# Editing an antibody Fv against profilin

Profilin sequence: MSWQAYVDTSLVATGHIDKGAIVSAAGDSAWATSADFQLKPEEMKAISSIVSENKAAIDKAFAEGLYIGGERYVLTRVEGRSLYARAGRLGVAVAKTTQAIVVGHHGEAQVAGNATSTVEALADYLIGQGY

Starting Fv: VH: QVQLVQSGAEVKKPGSSVKVSCKASGYFYPGDAISWVRQAPGQGLEWIGGIFYDSRLTNYNAKFQGRVTITVDKSTTTAYMELSSLRSEDTAVYFCARSGGYEYEGAMDVWGQGTTVTVSS VL: DIQMTQSPSSLSASVGDRVTITCKASQSVYSYLAWYQQKPGKAPKFLIYAASSRASGVPDRFSGSGSGTDFTLTISSLQPEDFATYFCQQAVTLRDTFGQGTKLEIK

A model of the two together, with the target as the first chain:
């Protein structure tokens, strides 16, 4: 019984996400991650605050950027429990469930819309399972 | 190294409940789970359900849904499995096992010694 | 739920034989497959994870292979201590399932 299979099969194996993670809803621990995709504690907290609709965290992230694996991404969209941030042709899509936060990174050859849809689909599935 | 030590054998009457404990020594990573697996005499392994140690989120085999409750007490690093409305076909050895979330891809890397539960009139 | 079917259900072999046991999933489990060894009266012992990775302390005569739906456990040269029942297990979903087991007996 493990969260890792969801990252590997429902995110990365789709071809729309190159690296993924599942993080606790509170942003305090990573339950599953791709290799080479290590979210720092402060990065998980920031993500959690934004997708929990914390206005100060949203304002700060729009002003200063969102850091993912130590790299700065420009926050471009926040919609309720979801966000998208970009660094050039790279991007990060995030969606919160009841218990978890789904994080999907995409590379230059991947498309933001497909990455976002993939992350949202996994989040919806987990909600339907009670997570 | 993690070890799992289970409570002793139980003899129960039909209609009663049993609560088996599984004490862990060692560290659990985020994403690690405790699973419960039973084995009836001469039969294979049957997954009952499990609990994620950190979040306490549970999953149950549909066959046991409504009769089983799995919990964790983090202060004592002890997991519990309670099975109610016992029947003679619930006679089995009950194992707890750690599911290694990050490193072992959900495989059960550490097993308790098993607890024999006998249900008879 | 994903059904796991092992073949054969039982098998007789001699010390030194090469033995193969198969496990089929009702749908793709990718490489999220584990193998366990169980001797009578004992807890299962962790052998293989991720279809092909040996657990610590497992002799190299044990090897796992496969992906998707079809998996194989191979014992290259059977030893006396290898007579046991072997189980496969999928972990691709949060609802784990086991194969029915393969009993390996001395001929």
């Amino acid at each position: 019984m493990s969260w890792q299979a969801y990252v590997d099969t429902s995110l990365v194996a789709t071809g729309h996400i190159d690296k993924g993670a599942i993080v606790s809803a509170a942003g305090d621990s990573a339950w599953a991650t791709s290799a080479d995709f290590q979210l720092k504690p402060e990065e998980m907290k920031a993500i959690s605050s934004i997708v929990s609709e914390n206005k100060a965290a949203i304002d700060k992230a729009f002003a200063e950027g969102l850091y993912i694996g130590g790299e700065r991404y420009v926050l471009t969209r926040v919609e309720g429990r979801s966000l998208y941030a970009r660094a050039g042709r790279l991007g990060v899509a995030v969606a919160k469930t009841t218990q978890a936060i789904v994080v999907g990174h995409h590379g230059e050859a991947q498309v933001a819309g497909n990455a976002t849809s993939t992350v949202e689909a996994l989040a919806d599935y987990l909600i339907g399972q009670g997570y | 190294q993690v070890q799992l030590v289970q409570s002793g054998a139980e003899v129960k009457k039909p209609g009663s409940s049993v609560k088996v404990s599984c004490k862990a020594s060692g560290y659990f990573y985020p994403g690690d789970a405790i699973s419960w697996v039973r084995q009836a005499p001469g039969q294979g392994l049957e997954w009952i359900g499990g609990i994620f140690y950190d979040s306490r989120l549970t999953n149950y085999n549909a066959k046991f849904q409504g009769r089983v409750t799995i919990t964790v007490d983090k202060s004592t690093t002890t997991a519990y499995m309670e099975l109610s409305s016992l029947r003679s076909e619930d006679t089995a050895v009950y194992f707890c096992a750690r599911s290694g979330g990050y490193e072992y891809e959900g495989a059960m890397d550490v097993w308790g010694q098993g607890t024999t539960v006998t249900v008879s009139s | 739920d994903i059904q796991m079917t092992q073949s054969p259900s039982s098998l007789s072999a001699s010390v030194g034989d090469r033995v193969t046991i198969t496990c089929k999933a009702s749908q793709s489990v990718y490489s999220y497959l584990a193998w366990y060894q169980q001797k009578p009266g004992k807890a299962p012992k962790f052998l293989i994870y991720a279809a092909s990775s040996r657990a610590s302390g497992v002799p190299d005569r044990f090897s796992g292979s496969g992906s998707g739906t079809d998996f194989t456990l191979t014992i290259s040269s059977l030893q006396p201590e290898d007579f046991a029942t072997y189980f496969c297990q999928q972990a691709v979903t949060l609802r784990d399932t086991f194969g029915q087991g393969t009993k390996l007996e001395i001929k």

The site comprises profilin's N-terminal M1 and S2, the helical stretch from W3 to A13, strand residue W31, and loop residues S29, A30, Q99 and Y131. Numbering is sequential along each chain. All structures and effects on binding are computed predictions, not measurements. Each design is compared with the template, the best design so far.

## Heavy-chain G50->S, L57->V and G101->A

Predicted binding falls sharply with these edits. In the template, heavy-chain L57 (CDR-H2) rests against profilin W3, W31, Q99 and Y131, heavy-chain G50 grazes profilin M1, and the heavy-chain G101 backbone (CDR-H3) hydrogen-bonds to profilin S2. The variant cannot be placed reliably, perhaps because valine reaches less far or the glycine positions lack room.

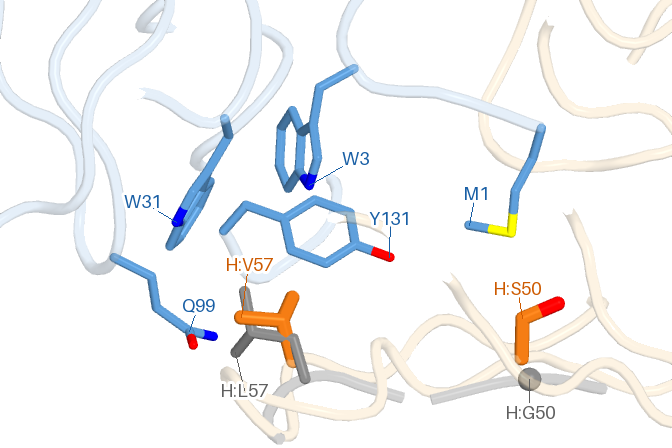
Heavy-chain L57->V and G50->S, old side chains gray and new orange, with profilin M1, W3, W31, Q99 and Y131 in blue. Each close-up shows one of several predicted models, with close polar atoms joined by dashes; the description keeps to bonds found in a majority of the models.

## Heavy-chain S55->T and Y102->R, light-chain A91->R

As modeled, this combination appears to impair binding severely. Beforehand, heavy-chain S55 packs against profilin W31, while heavy-chain Y102 and light-chain A91 only skim the target. No dependable complex emerges, leaving the responsible edit unclear.

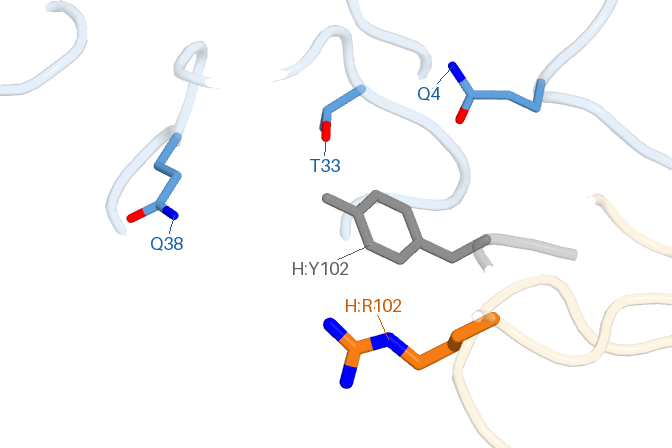
Heavy-chain Y102->R with profilin Q4, T33 and Q38.

## Heavy-chain P30->E, light-chain L94->M

If tested, this pair should come out ahead, and it becomes the template. Light-chain M94 (CDR-L3) keeps leucine's contacts with profilin M1, S2, W3, Y6 and Y131 and adds a backbone hydrogen bond to Y6. Flexible methionine may fit this aromatic patch better, though neither edit is isolated. Heavy-chain E30 (CDR-H1), like proline, only brushes profilin S29 and A30. Heavy-chain E105 no longer sits near the like-charged profilin D8, and heavy-chain L57 loses its packing against profilin W3.

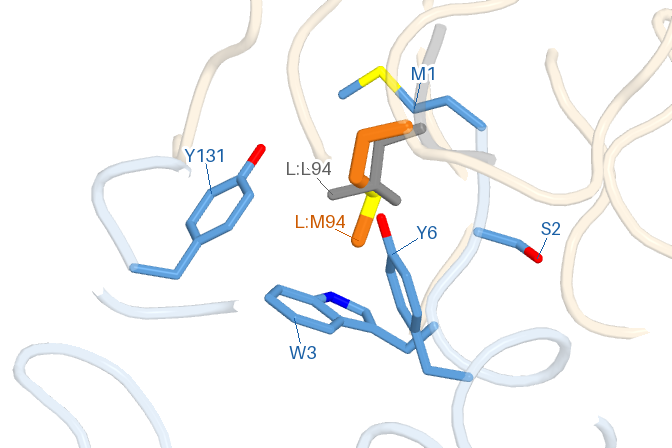
Light-chain L94->M with profilin M1, S2, W3, Y6 and Y131.

## Heavy-chain G31->V and F52->N, light-chain Y30->H and Y32->Q

With these installed, the Fv is expected to be a far inferior binder. In the template, heavy-chain F52 (CDR-H2) covers profilin M1 to W3, while light-chain Y30 and Y32 (CDR-L1) line the helix, Y32 hydrogen-bonding to profilin D8. Losing so much aromatic surface may explain why no credible binding mode remains.

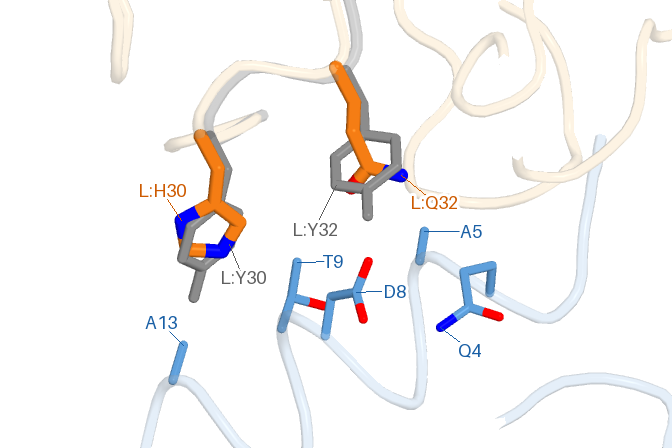
Light-chain Y32->Q and Y30->H, laid onto the template's pose, with profilin A5, D8, T9 and A13.

## Heavy-chain D54->F and T58->Y, light-chain S53->N

Introducing these edits raises predicted affinity, and all three are carried forward. Heavy-chain position 58 (CDR-H2) keeps its backbone hydrogen bond to profilin Y131, and the other two positions make no lasting contact before or after. The benefit may be indirect: heavy-chain E30 and L57 gain packing against profilin W31 and W3, respectively, although light-chain M94 loses its packing against profilin M1.

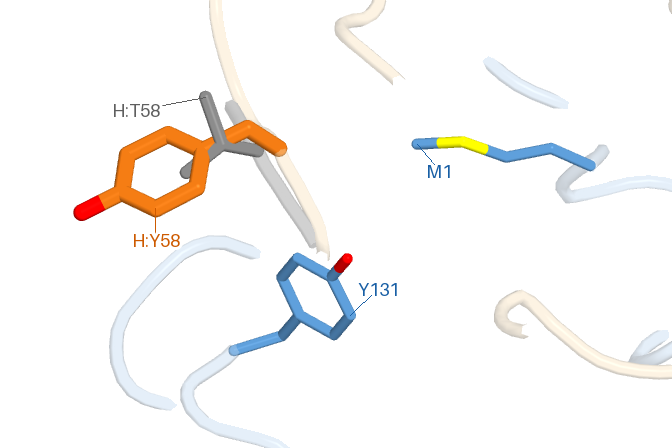
Heavy-chain T58->Y with profilin M1 and Y131.

## Heavy-chain S55->T, light-chain V92->Y and D96->E

Computed binding drops steeply with this set. The template's light-chain D96 (CDR-L3) lies against profilin M1 and hydrogen-bonds to its backbone. Glutamate keeps the charge but may be too long for that geometry. The variant's placement is uncertain, however, and either accompanying edit could contribute.

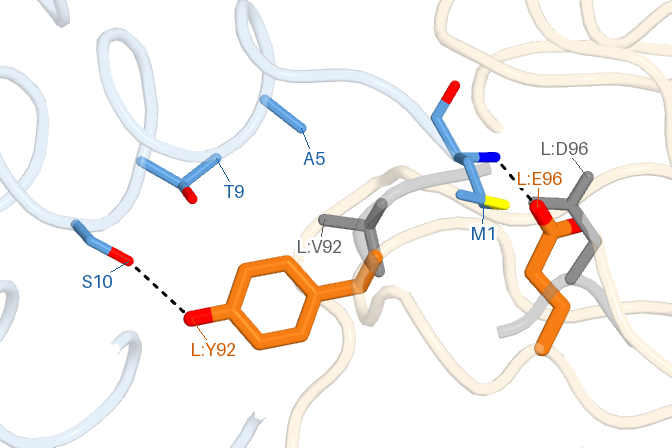
Light-chain V92->Y and D96->E with profilin M1, A5, T9 and S10.

## Heavy-chain G50->W, S55->F and G101->N

In the model, these edits appear to weaken binding greatly. All three enlarge small residues lying beside profilin M1, W31 and S2, respectively. Crowding is a plausible cause, but there is no trustworthy complex to inspect.

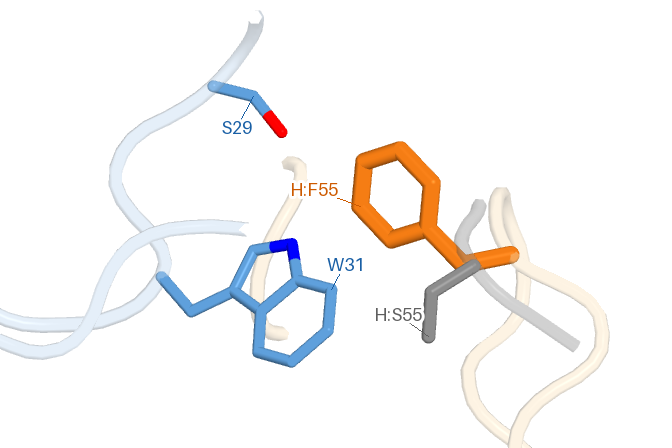
Heavy-chain S55->F, laid onto the template's pose, with profilin S29 and W31.

## Heavy-chain Y102->R and E105->Y, light-chain V29->I and V92->I

This design should outperform the template in a test, and it takes over that role. In CDR-H3, heavy-chain R102 hydrogen-bonds to the profilin A30 backbone, where tyrosine had no stable contact. Heavy-chain Y105 lightly touches profilin D8, and a neutral residue may suit that acidic neighbor. Light-chain I29 stays off the target, and light-chain I92 grazes profilin A5 and T9 as valine did. Credit cannot be divided, but Y102->R is evidently tolerated here despite its earlier appearance in a poor combination.

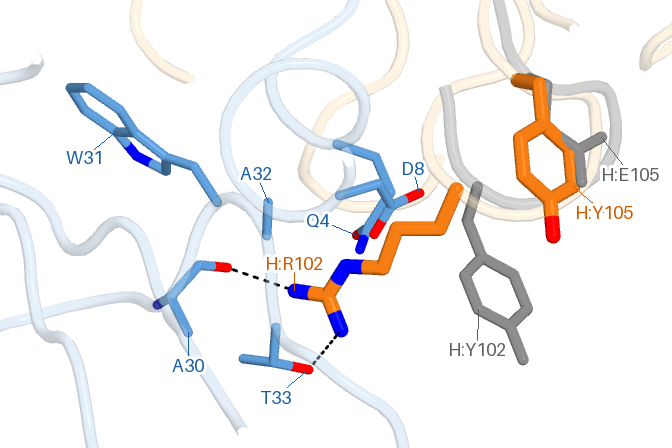
Heavy-chain Y102->R and E105->Y with profilin Q4, D8, A30 and W31.

## Heavy-chain F52->Y and R102->S, light-chain D96->T

Carrying these edits, the Fv is predicted to be a much poorer binder, with no well-defined position on profilin. Heavy-chain R102 and light-chain D96 bond to the profilin backbone at A30 and M1, which short, neutral replacements may not reach. The hydroxyl added at heavy-chain position 52 could also disturb packing against profilin M1 to W3.

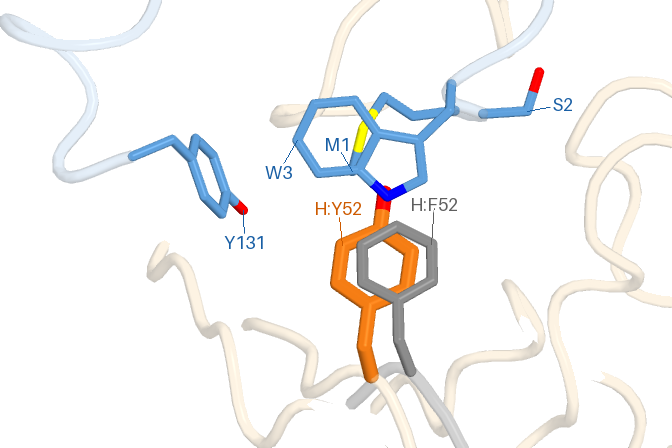
Heavy-chain F52->Y with profilin M1, S2, W3 and Y131.

## Heavy-chain R56->E and D109->H

Introducing this pair keeps modeled affinity about the same, and the template stands. Neither position, in CDR-H2 and CDR-H3 respectively, steadily engages profilin before or after, which probably explains why altering their charges matters little. Light-chain Y32 loses its packing against profilin D8 without evident cost.

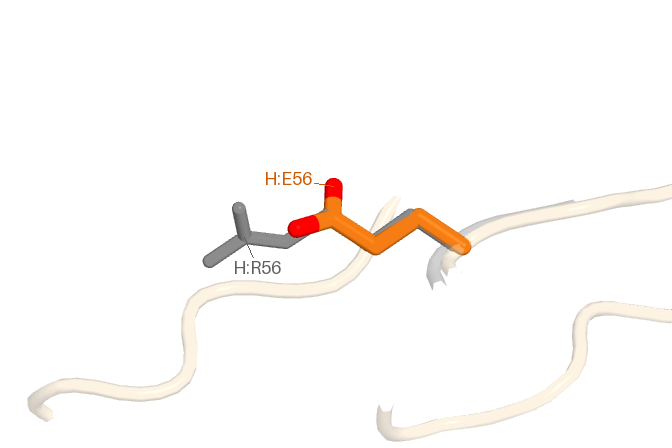
Heavy-chain R56->E, with no profilin residue close enough to draw.

## Heavy-chain A107->G and D109->H

Predicted binding stays roughly put with these CDR-H3 edits, and neither is adopted. Old and new residues alike lack persistent contact with profilin.

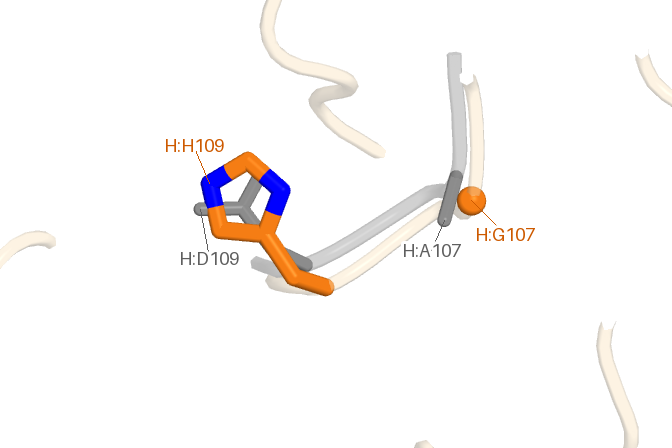
Heavy-chain A107->G and D109->H, with no profilin residue within drawing range.

## Heavy-chain E30->L, I51->F and R102->Q

When modeled, this trio appears to impair binding substantially. Heavy-chain L30 gives up glutamate's packing against profilin W31, and heavy-chain Q102 trades the bond to the profilin A30 backbone for one to profilin Q4. Heavy-chain position 51 only brushes profilin M1 either way. A looser hold on profilin A30 and W31 is a likely explanation.

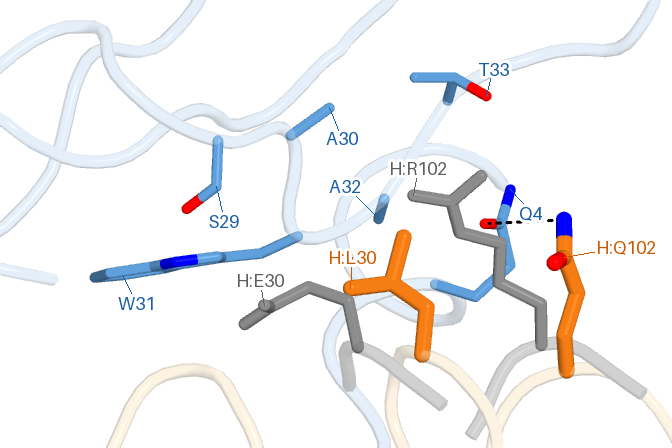
Heavy-chain E30->L and R102->Q with profilin Q4, S29, A30 and W31.

## Heavy-chain E30->P and Y58->T, light-chain I92->V and M94->L

If tested, these reversions to starting residues should fall behind the template. Heavy-chain P30 rests on profilin S29 instead of W31, and heavy-chain T58 loses the backbone bond to profilin Y131, although threonine supports it in an earlier template. Both light-chain positions keep their contacts. Heavy-chain S99 gains packing and a hydrogen bond at profilin M1, while heavy-chain F52 loses packing at profilin S2. The losses apparently outweigh the gains.

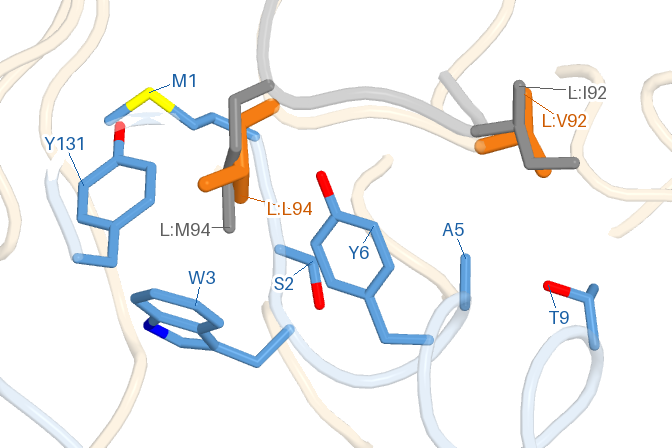
Light-chain M94->L and I92->V with profilin M1, W3, A5, Y6, T9 and Y131.

## Heavy-chain F52->N, L57->H, S99->W and G106->N

With these in place, the Fv is expected to bind far more weakly, and no convincing complex forms. Polar residues replace heavy-chain F52 and L57, which cover hydrophobic surface including profilin M1, W3 and W31. The other two edits add bulk in CDR-H3 beside profilin M1. Either change could disrupt the fit.

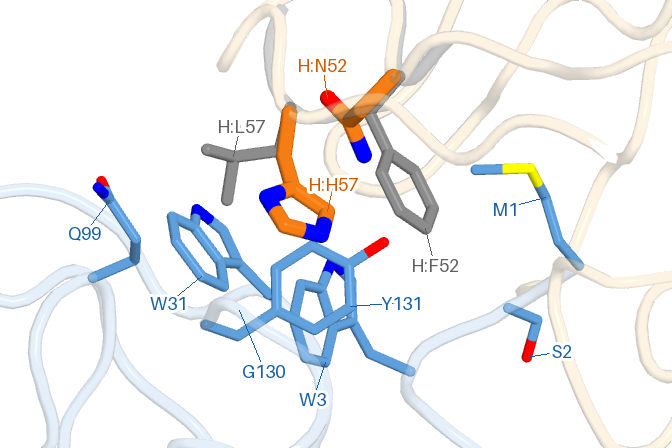
Heavy-chain L57->H and F52->N, laid onto the template's pose, with profilin M1, W3, W31, Q99 and Y131.

## Heavy-chain E30->F, light-chain Y32->S and I92->Y

Making these edits greatly lowers predicted affinity. Light-chain S32 loses tyrosine's close packing on the helix and its bond to profilin D8, and heavy-chain F30 merely grazes profilin W31. Heavy-chain N59 also loses its bond to profilin Y131. New contacts, including hydrogen bonds from light-chain Y92 to profilin S10 and heavy-chain Y105 to profilin D8, seem unable to compensate.

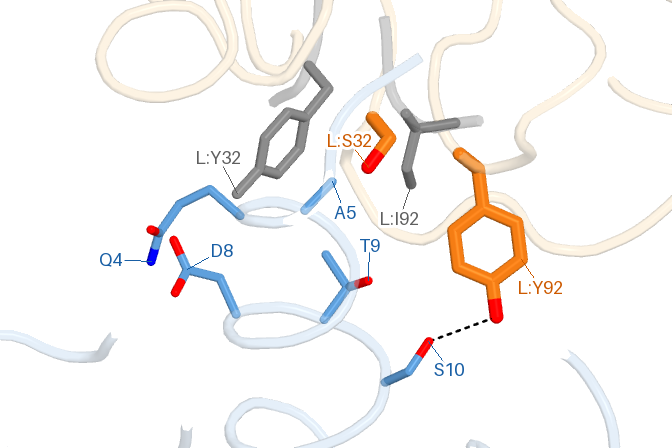
Light-chain Y32->S and I92->Y with profilin A5, D8, T9 and S10.

## Heavy-chain G50->M, I51->L and G101->N

Modeled binding goes down sharply with this set. The original residues lightly touch profilin M1 or S2, and the variant has no reliable placement. Every design that enlarges both glycines fares similarly, suggesting tight space, though neither is edited without the other.

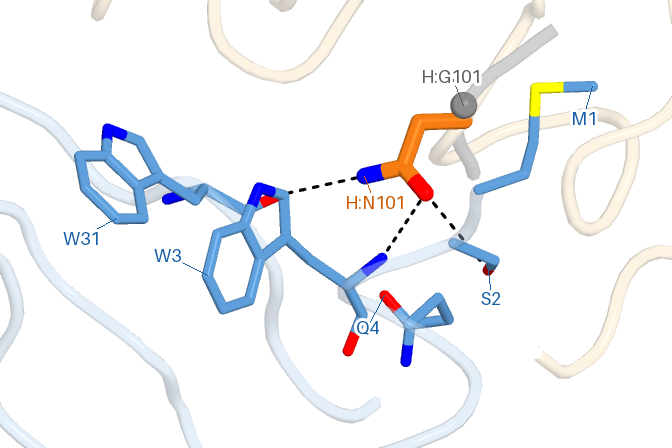
Heavy-chain G101->N with profilin M1, S2, W3, Q4 and W31.

## The final design and what profilin favors

The best design carries heavy-chain P30->E, D54->F, T58->Y, Y102->R and E105->Y, with light-chain V29->I, S53->N, V92->I and L94->M. It is predicted to bind far better than the starting Fv, through a confidently modeled interface.

Final Fv: VH: QVQLVQSGAEVKKPGSSVKVSCKASGYFYEGDAISWVRQAPGQGLEWIGGIFYFSRLYNYNAKFQGRVTITVDKSTTTAYMELSSLRSEDTAVYFCARSGGREYYGAMDVWGQGTTVTVSS VL: DIQMTQSPSSLSASVGDRVTITCKASQSIYSYLAWYQQKPGKAPKFLIYAASNRASGVPDRFSGSGSGTDFTLTISSLQPEDFATYFCQQAITMRDTFGQGTKLEIK

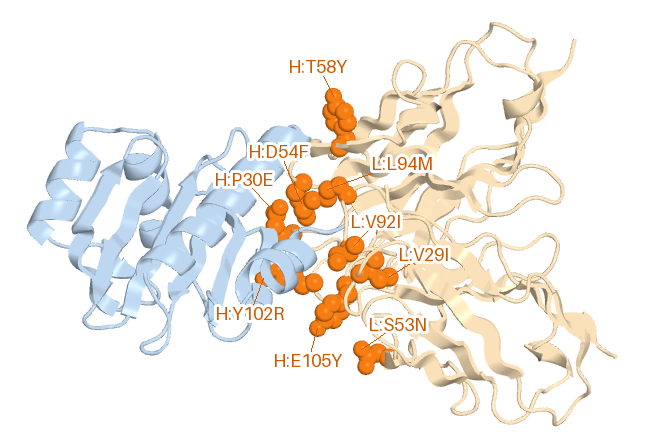
The final complex, with profilin pale blue, the Fv pale orange and side chains that differ from the start as orange spheres.

Because edits come in groups, single-position preferences are inferences. The predictions favor hydrophobic side chains around profilin M1, W3 and Y131, supplied by heavy-chain F52 and L57 and light-chain M94, and aromatic ones along the helix, supplied by light-chain Y30 and Y32. They also favor polar anchors: light-chain D96 to the profilin M1 backbone, heavy-chain R102 to the profilin A30 backbone, and heavy-chain N59 and the Y58 backbone to profilin Y131. Heavy-chain E30 and a small S55 suit profilin W31.

The predictions argue against enlarging heavy-chain G50, S55 or G101, stripping the aromatic contacts, or replacing light-chain D96 even conservatively. Charge edits at heavy-chain R56 and D109, off the interface, appear to offer little.